Target, a LuxR family transcriptional regulator from Geoalkalibacter: MKIKVLFADDHAVFHECVKALFSPEENIQVIATASDGRTAVRLARELKPDVIVMDLSMPVLNGIDATRQIIAENSAAKVLALSSHKDRKTILSALKAGARGYVVKDAAIAELLQAIEAVGSGRMYLSSHIIDQVIDSLLVGDEDPAREASPLDRLSAREREILQLLAEGRNAREVAKMLSVSPKTIESHRHNIMQKLGVESSSDLIRLAIREGLTTL

Starting nanobody (VHH): QVQLVESGGGMVQPGGSLRLSCAASGFTFSDNSMSWVRRAPGKGPEWVSTIGWDGSDTSYADSVKGRFTISRDNAKNTLYLQMNSLKPEDTALYYCATLTFIGGKPALHWGQGTQVTVSS

Computed backbone of the complex, before any changes:
């Protein structure tokens, strides 16, 4: 019986490469792909894959926030984080969001296959090198209140989603259309976000969102 | 409910050897990576070594590479640390450790520790 995988990554050309690498002769079948976090959340709900491979850096809704939403809707969901980031804060954020494993994108395909199988069987997949970083962080206290004091932790999940869309260059009308709300609602959220974060301008808001890792560019 | 009980510590001369053991219960040992952490006098805790659930993936702190060997016996729910060529700076309280993810929150569990003293 093949492990059914939802693969979420914002590089559409890599979807075909991943399908080829996970050929029908393997114990793994890619049943769907998603190019953004909102689509990943929807497909996870609709298709109930055995494992969700989640790129952490996606447009519209980043992979960490998408993981939180998937786990909130289904605590038994099995998410394997896939990321170019090797830093302790990113690793810990993914695990706190509910990821059951973490693989760096430059890892060999054999490691990704092993991770999918481990997570699909209910195990936590972390290579020993990633585990030592997590342990070091916990020993130093990076998982303590200092992490919770991040400016973005003050925002609701909806506010973070709106902030990401705005930081990616969308105007209030575009965000409103994407989220099926009025533009007035988006402007109200923008005001509340700026007040919570203590910023006075849209440019400072965008710089803060990028600095804190909510999105890139 | 995670319980980790370390043993095998003691006093040894520089250049000597010790083998630490850790008995684990309250979780599925064979599904979890296991680690050793130590706390030297007057210092904070320091990661020493980690072994993957099937024993094939190991890592070591630079200060112990080539001298310490981590191993596990999943049939006995036991973790080991073979310590060779011991130095006075290896003097520490050694803890067996594992990560759990309860409610999505990572937490490090460790036991009471076993004292290793390397006296010149």
């Amino acid at each position: 019986m093949k492990i059914k995988v939802l693969f979420a990554d914002d590089h559409a050309v890599f979807h075909e490469c991943v399908k080829a690498l996970f050929s029908p002769e393997e114990n793994i079948q890619v049943i769907a792909t998603a190019s953004d976090g909102r689509t990943a959340v929807r497909l996870a709900r609709e298709l109930k894959p055995d494992v969700i491979v989640m790129d952490l850096s996606m447009p519209v809704l980043n992979g960490i926030d998408a993981t939180r939403q998937i786990i909130a809707e289904n605590s038994a969901a099995k998410v394997l984080a896939l990321s170019s980031h090797k830093d302790r804060k990113t690793i810990l954020s993914a695990l706190k969001a509910g990821a059951r494993g973490y693989v760096v994108k430059d890892a060999a395909i054999a490691e990704l296959l092993q991770a999918i199988e481990a997570v699909g069987s209910g195990r936590m997949y972390l290579s020993s090198h990633i585990i030592d970083q997590v342990i070091d962080s916990l020993l130093v206290g990076d998982e303590d209140p200092a992490r919770e004091a991040s400016p973005l932790d003050r925002l609701s999940a909806r506010e973070r989603e709106i902030l990401q869309l705005l930081a990616e260059g969308r105007n209030a009308r575009e965000v409103a259309k994407m989220l099926s709300v009025s533009p007035k609602t988006i402007e109200s959220h923008r005001h509340n976000i700026m007040q919570k974060l203590g910023v006075e301008s849209s440019s400072d808001l965008i710089r803060l969102a990028i600095r804190e890792g909510l999105t890139t560019l | 409910q995670v319980q980790l009980v370390e043993s095998g510590g003691g006093m040894v001369q520089p250049g000597g050897s010790l083998r630490l053991s850790c008995a684990a219960s309250g979780f599925t040992f064979s599904d979890n990576s296991m680690s050793w952490v130590r706390r030297a006098p007057g210092k904070g805790p320091e990661w020493v070594s980690t072994i993957g659930w099937d024993g094939s993936d190991t890592s070591y702190a630079d200060s112990v590479k080539g001298r310490f060997t981590i191993s596990r016996d999943n049939a006995k729910n036991t973790l080991y640390l073979q310590m060779n060529s011991l130095k006075p700076e290896d003097t520490a309280l050694y803890y067996c450790a594992t990560l759990t993810f309860i409610g999505g929150k990572p937490a490090l569990h460790w036991g009471q520790g076993t004292q290793v003293t390397v006296s010149s």

The site was largely helical, with an adjoining loop spanning target Arg123 to Leu126. The binder's framework and CDR3 covered target Ile135 and Leu139, CDR2 lay against target Ser128, and binder Asp31, Trp53 and Phe101 met the loop. Numbering is sequential along each chain and follows no antibody scheme; all changes were made in the binder. The structures were predicted and the binding outcomes computed from them, not measured.

## Variant 1

With Thr50→Leu and Ser59→Thr, the nanobody was predicted to bind less strongly than the starting design, which remained the incumbent. Both original CDR2 residues had touched target Ser128, and Thr50 also met target Ile131. The variant could not be placed reliably, so the cause was unresolved.

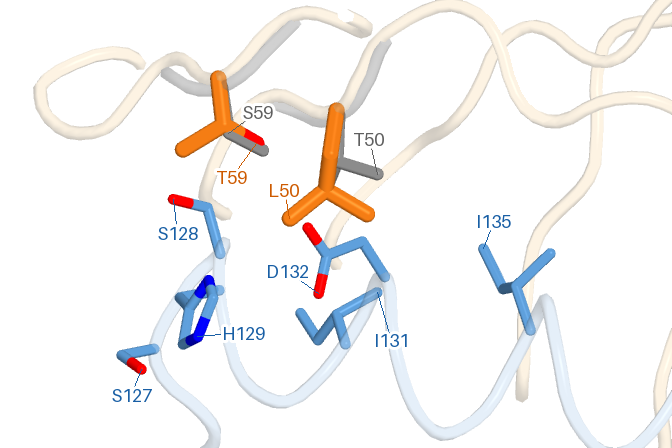
Thr50→Leu and Ser59→Thr, overlaid on the earlier pose near target Ser128 and Ile131, with old side chains gray, new ones orange and target residues blue. Dashes in these pictures mark polar contacts in a single prediction; the description keeps to bonds found in a majority of the models.

## Variant 2

Predicted binding worsened with Trp53→Glu, Thr58→Ser and Ser59→His in CDR2. Trp53 had rested on target Ala118 and Tyr125, while the other two lay by target Ser128. Replacing an aromatic ring with a carboxylate may have cost packing, but no dependable pose emerged.

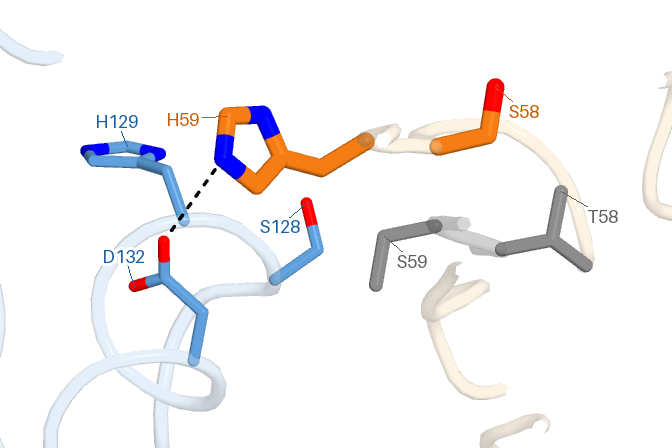
Ser59→His and Thr58→Ser near target Ser128, His129 and Asp132.

## Variant 3

Ser33→Arg, Trp53→Leu and Pro106→Ala together reduced modelled engagement. In the incumbent, CDR1 Ser33 only grazed target Ile131, and CDR3 Pro106 had no consistent partner. Losing the Trp53 ring was again a plausible cost, although the new geometry was uncertain.

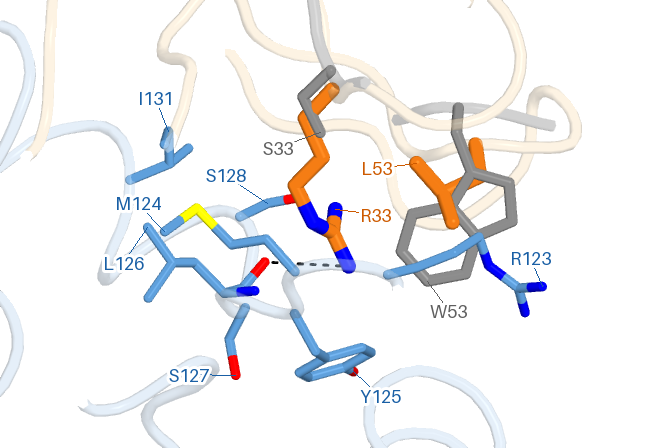
Ser33→Arg and Trp53→Leu near target Tyr125 and Ile131.

## Variant 4

The variant carrying Ser33→Tyr and Phe101→Gln was computed to bind more strongly and became the incumbent. Tyr33 reached beyond the serine, lying against target Tyr125, Leu126 and Ile131 and hydrogen-bonding to the Leu126 backbone. In CDR3, Gln101 kept contact with target Met124 but traded phenylalanine's packing on Leu95 and Leu126 for hydrogen bonds to the target backbone at Leu95 and Ala99.

Elsewhere, CDR3 gained packing while CDR2 lost contacts with target Tyr125 and Ser128. Pairing exposed backbone groups probably helped, though neither change was isolated.

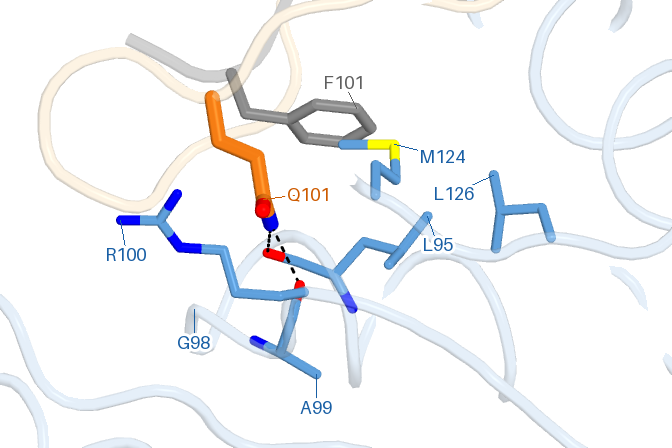
Phe101→Gln near target Leu95, Ala99 and Met124.

## Variant 5

Once Gly104→Lys was in the sequence, expected affinity was about the same, and the change was not kept. This CDR3 glycine had skimmed target Leu95, Lys96 and Gly98. Lysine reached target Ile71 instead, with no evident benefit.

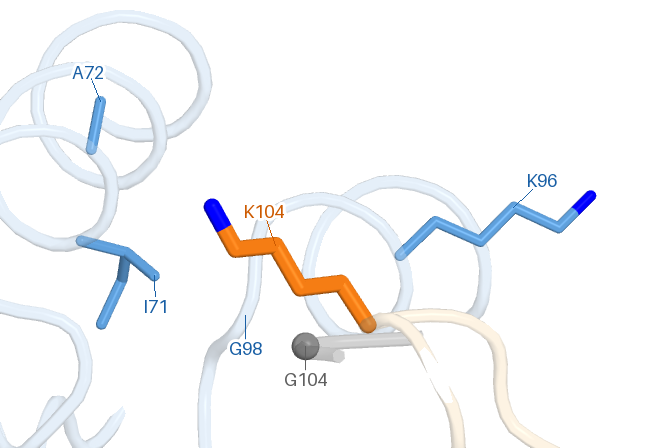
Gly104→Lys near target Ile71, Lys96 and Gly98.

## Variant 6

After Tyr33→Leu, Gln101→Glu and Gly104→Tyr, predicted binding was greatly reduced. No reliable arrangement was found. Leucine lacks tyrosine's hydroxyl, and glutamate cannot donate hydrogen bonds as glutamine does, so the bonds to the target backbone may have been lost.

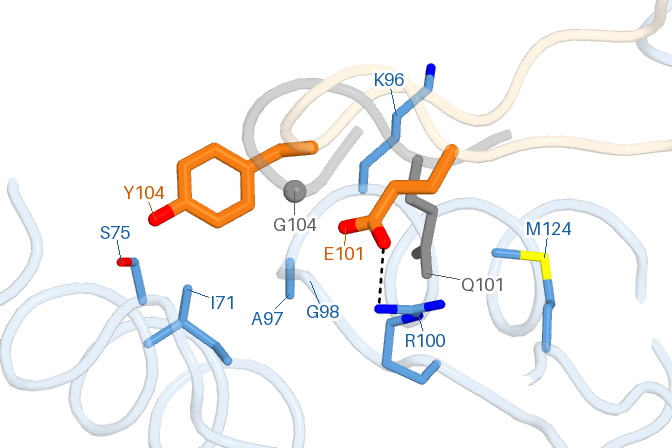
Gly104→Tyr and Gln101→Glu near target Lys96, Gly98 and Met124.

## Variant 7

The Asp31→Thr, Tyr33→Phe and Thr50→Ile variant was predicted to bind less strongly than the incumbent. Its placement was uncertain, including whether position 50 still met target Ile131. It lacked both the charge that had paired Asp31 with target Arg123 and the Tyr33 hydroxyl; either loss could have mattered.

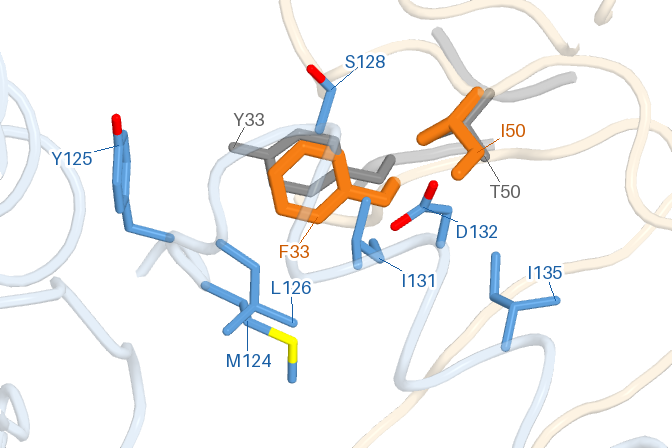
Tyr33→Phe and Thr50→Ile near target Leu126, Ile131 and Ile135.

## Variant 8

Modelled binding improved with Pro106→Ile, which was carried forward. Isoleucine preserved proline's contacts with target Leu95 and Lys96 and also reached target Leu138. The branched, nonpolar side chain probably let CDR3 cover more of the hydrophobic helical surface.

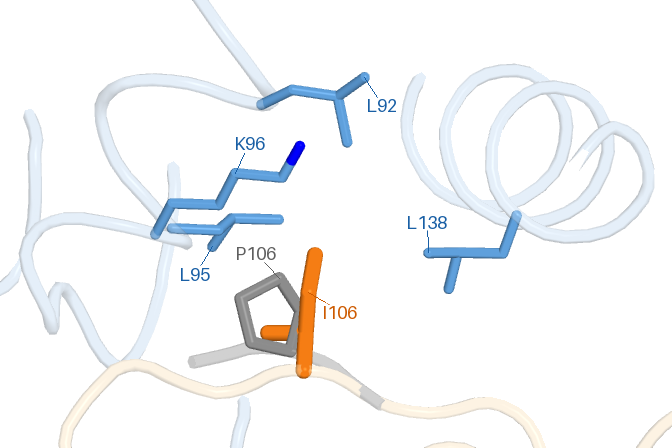
Pro106→Ile near target Leu95, Lys96 and Leu138.

## Variant 9

Tyr33→Ser, Asp57→Thr and Gln101→Phe sharply reduced computed engagement. Asp57 had only brushed target Ser128, whereas Tyr33 and Gln101 had both bonded to the target backbone. Their removal was the likelier cause, although no trustworthy pose supported this inference.

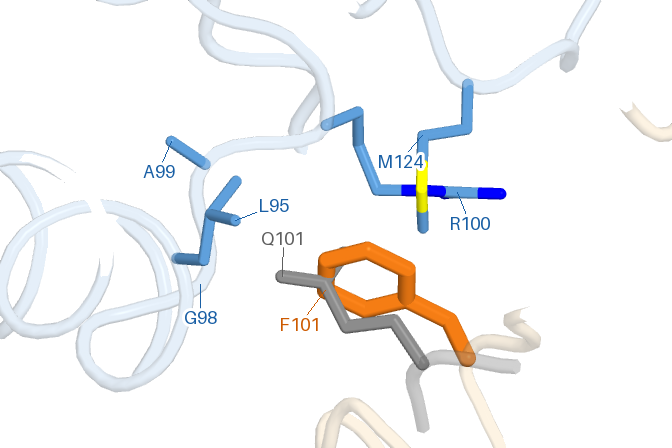
Gln101→Phe near target Leu95, Ala99 and Met124.

## Variant 10

For Asn32→His, Ile102→Glu and Gly103→Arg, predicted binding was stronger than the incumbent's, and all three were retained. Unlike glycine, Arg103 extended from CDR3 to touch and hydrogen-bond with target Ser75. Positions 32 and 102 had no persistent target contact before or after, but indirect contributions could not be excluded.

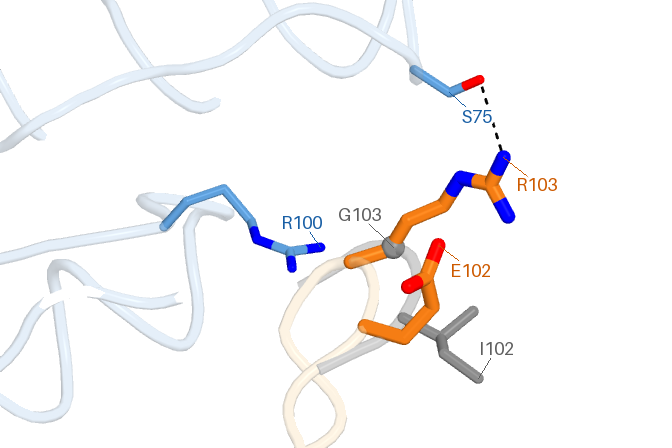
Gly103→Arg and Ile102→Glu near target Ser75 and Arg100.

## Variant 11

Once Tyr33→Ser, Gln101→Phe and Arg103→Gly were introduced, expected affinity was far lower. Ser33 lost the target loop and scarcely reached Ile131, while Gly103 lost target Ser75. Phe101 lay against target Gly98, Arg100 and Met124 without glutamine's bond to Leu95. Binder Ile106 and Leu108 also lost helix contacts, suggesting a wider disturbance.

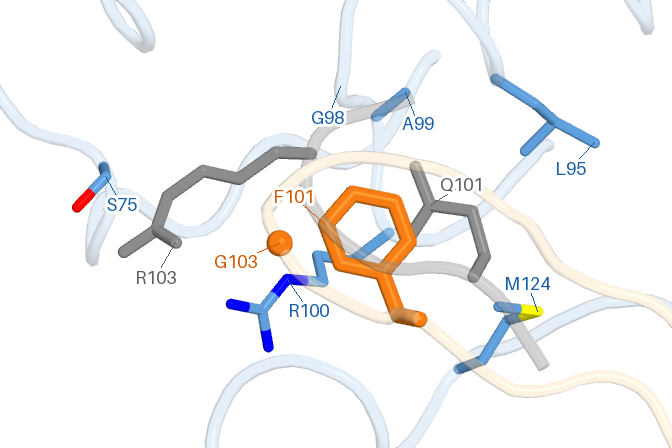
Gln101→Phe and Arg103→Gly near target Ser75, Arg100 and Met124.

## Variant 12

Modelled binding fell steeply after Trp53→Pro, Gln101→Phe and Glu102→Ile. Tryptophan had covered target Ala118, Arg123 and Tyr125; proline merely grazed Arg123, whose salt bridge to binder Asp31 disappeared. Phe101 exchanged a hydrogen bond for packing, and position 102 still had no steady partner. The losses around target Arg123 offered a plausible explanation.

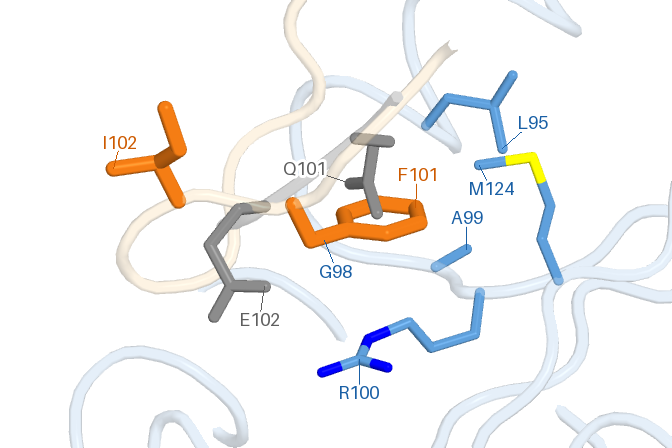
Gln101→Phe and Glu102→Ile near target Ala99, Arg100 and Met124.

## Variant 13

With Ser30→Phe, Tyr33→Arg and Ser35→Thr in CDR1, the variant was predicted to bind far less strongly. The serines had made only glancing contact with target Arg123 and Ile135, respectively. Arginine may have suited tyrosine's largely nonpolar surroundings poorly, but the complex could not be modelled with confidence.

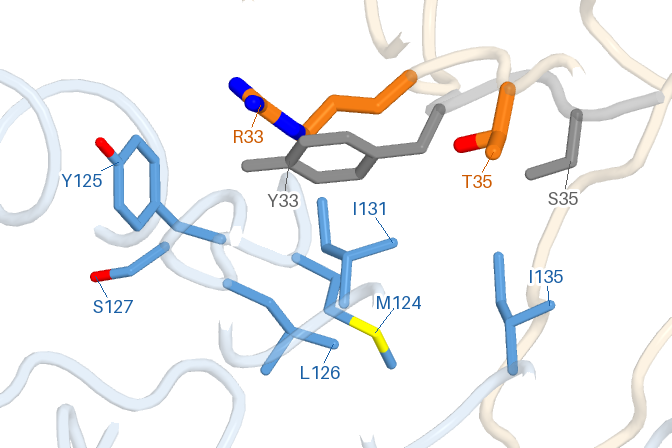
Tyr33→Arg and Ser35→Thr near target Leu126, Ile131 and Ile135.

## Variant 14

Computed binding worsened greatly with Ser30→Gly, Tyr33→Arg and Ile106→Val. Again no pose was convincing. Ser30 had been peripheral, so the loss of Tyr33 was more suspect, although the shorter valine might also have given up contact with target Leu138.

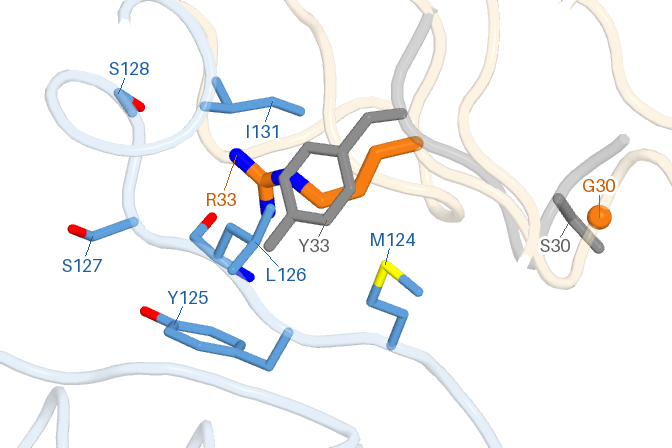
Tyr33→Arg and Ser30→Gly near target Tyr125, Leu126 and Ile131.

## Variant 15

Thr50→Ile, Gly52→Asn and Gln101→Phe improved predicted engagement, giving a new incumbent. Ile50 extended threonine's contact with target Ile131 to Asp132 and Ile135, and binder Trp47 gained a hydrogen bond to target Asp136. Position 52 remained without a stable contact. Phe101 gave up the bond to target Leu95 but lay along Gly98, Ala99, Arg100 and Met124.

Binder Tyr33 lost its packing on the loop yet kept its hydrogen bond. Broader packing elsewhere may have compensated. Ile50 and Phe101 had each appeared in poorer variants, but always alongside replacement of Tyr33 or Trp53.

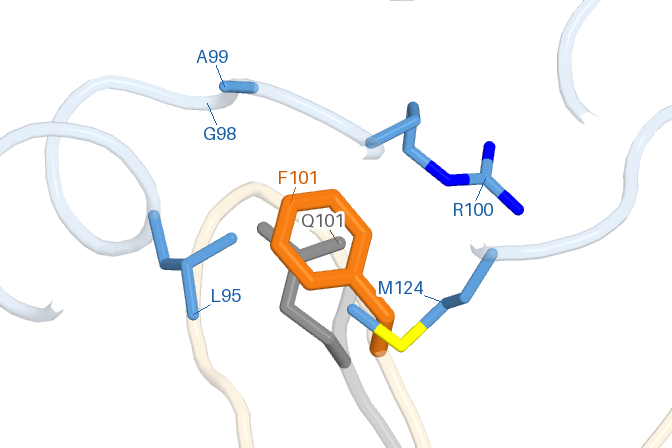
Gln101→Phe near target Gly98, Ala99, Arg100 and Met124.

## Variant 16

For Tyr33→Val alone, modelled binding was far weaker than the incumbent's. Valine still touched target Ile131 but made no hydrogen bond to the Leu126 backbone, and binder Leu99 lost its own contact with Ile131. This isolated change suggested that position 33 needed tyrosine's reach and hydroxyl, beyond simple hydrophobicity.

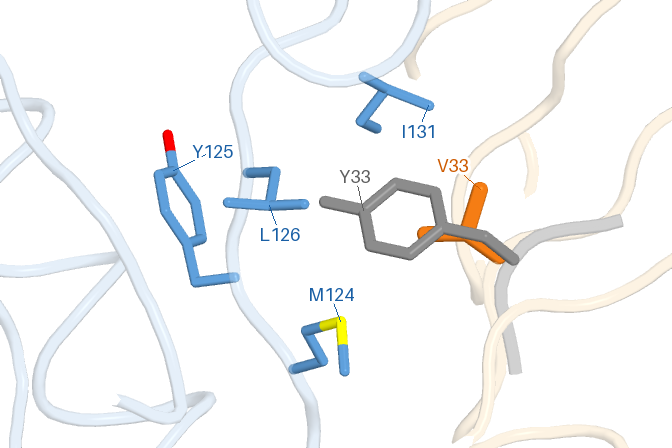
Tyr33→Val near target Tyr125, Leu126 and Ile131.

## Final design and target preferences

The best design overall was variant 15: QVQLVESGGGMVQPGGSLRLSCAASGFTFSDHYMSWVRRAPGKGPEWVSIINWDGSDTSYADSVKGRFTISRDNAKNTLYLQMNSLKPEDTALYYCATLTFERGKIALHWGQGTQVTVSS

It carried Asn32→His, Ser33→Tyr, Thr50→Ile, Gly52→Asn, Ile102→Glu, Gly103→Arg and Pro106→Ile, with position 101 restored to phenylalanine. Its interface was confidently modelled, and its predicted binding was far better than that of the starting design.

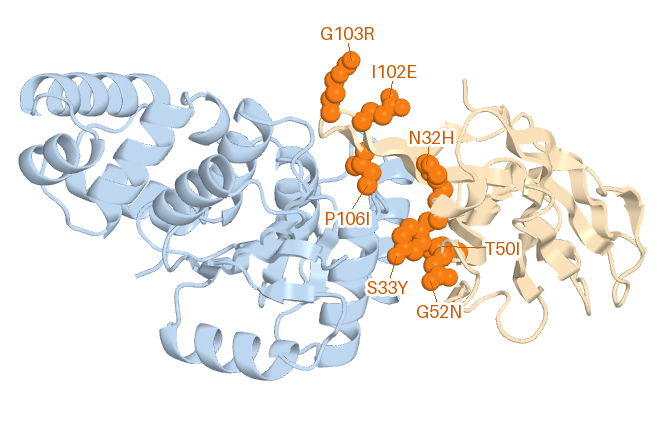
The final complex, with the target pale blue, the binder pale orange and side chains differing from the start shown as orange spheres.

The predictions favored nonpolar coverage of target Ile131, Ile135, Leu138 and Leu139. Binder Ile50, Leu99, Ile106 and Leu108 supplied it together with framework Val37, Pro45, Trp47 and Trp110; among these, only the benefit of Ile106 was isolated. At the target loop, they favored binder Tyr33 bonded to the Leu126 backbone, a large aromatic at position 53, and acidic Asp31 opposite Arg123. Binder position 101 accommodated either phenylalanine packing or glutamine hydrogen bonds, depending on context. Binder Arg103 was retained, but its contact with target Ser75 was not part of the final interface.

The clearest change to avoid was replacing Tyr33, since every variant that did so had weaker predicted binding. Replacing Trp53 was also disfavored, although it was only tested alongside other changes.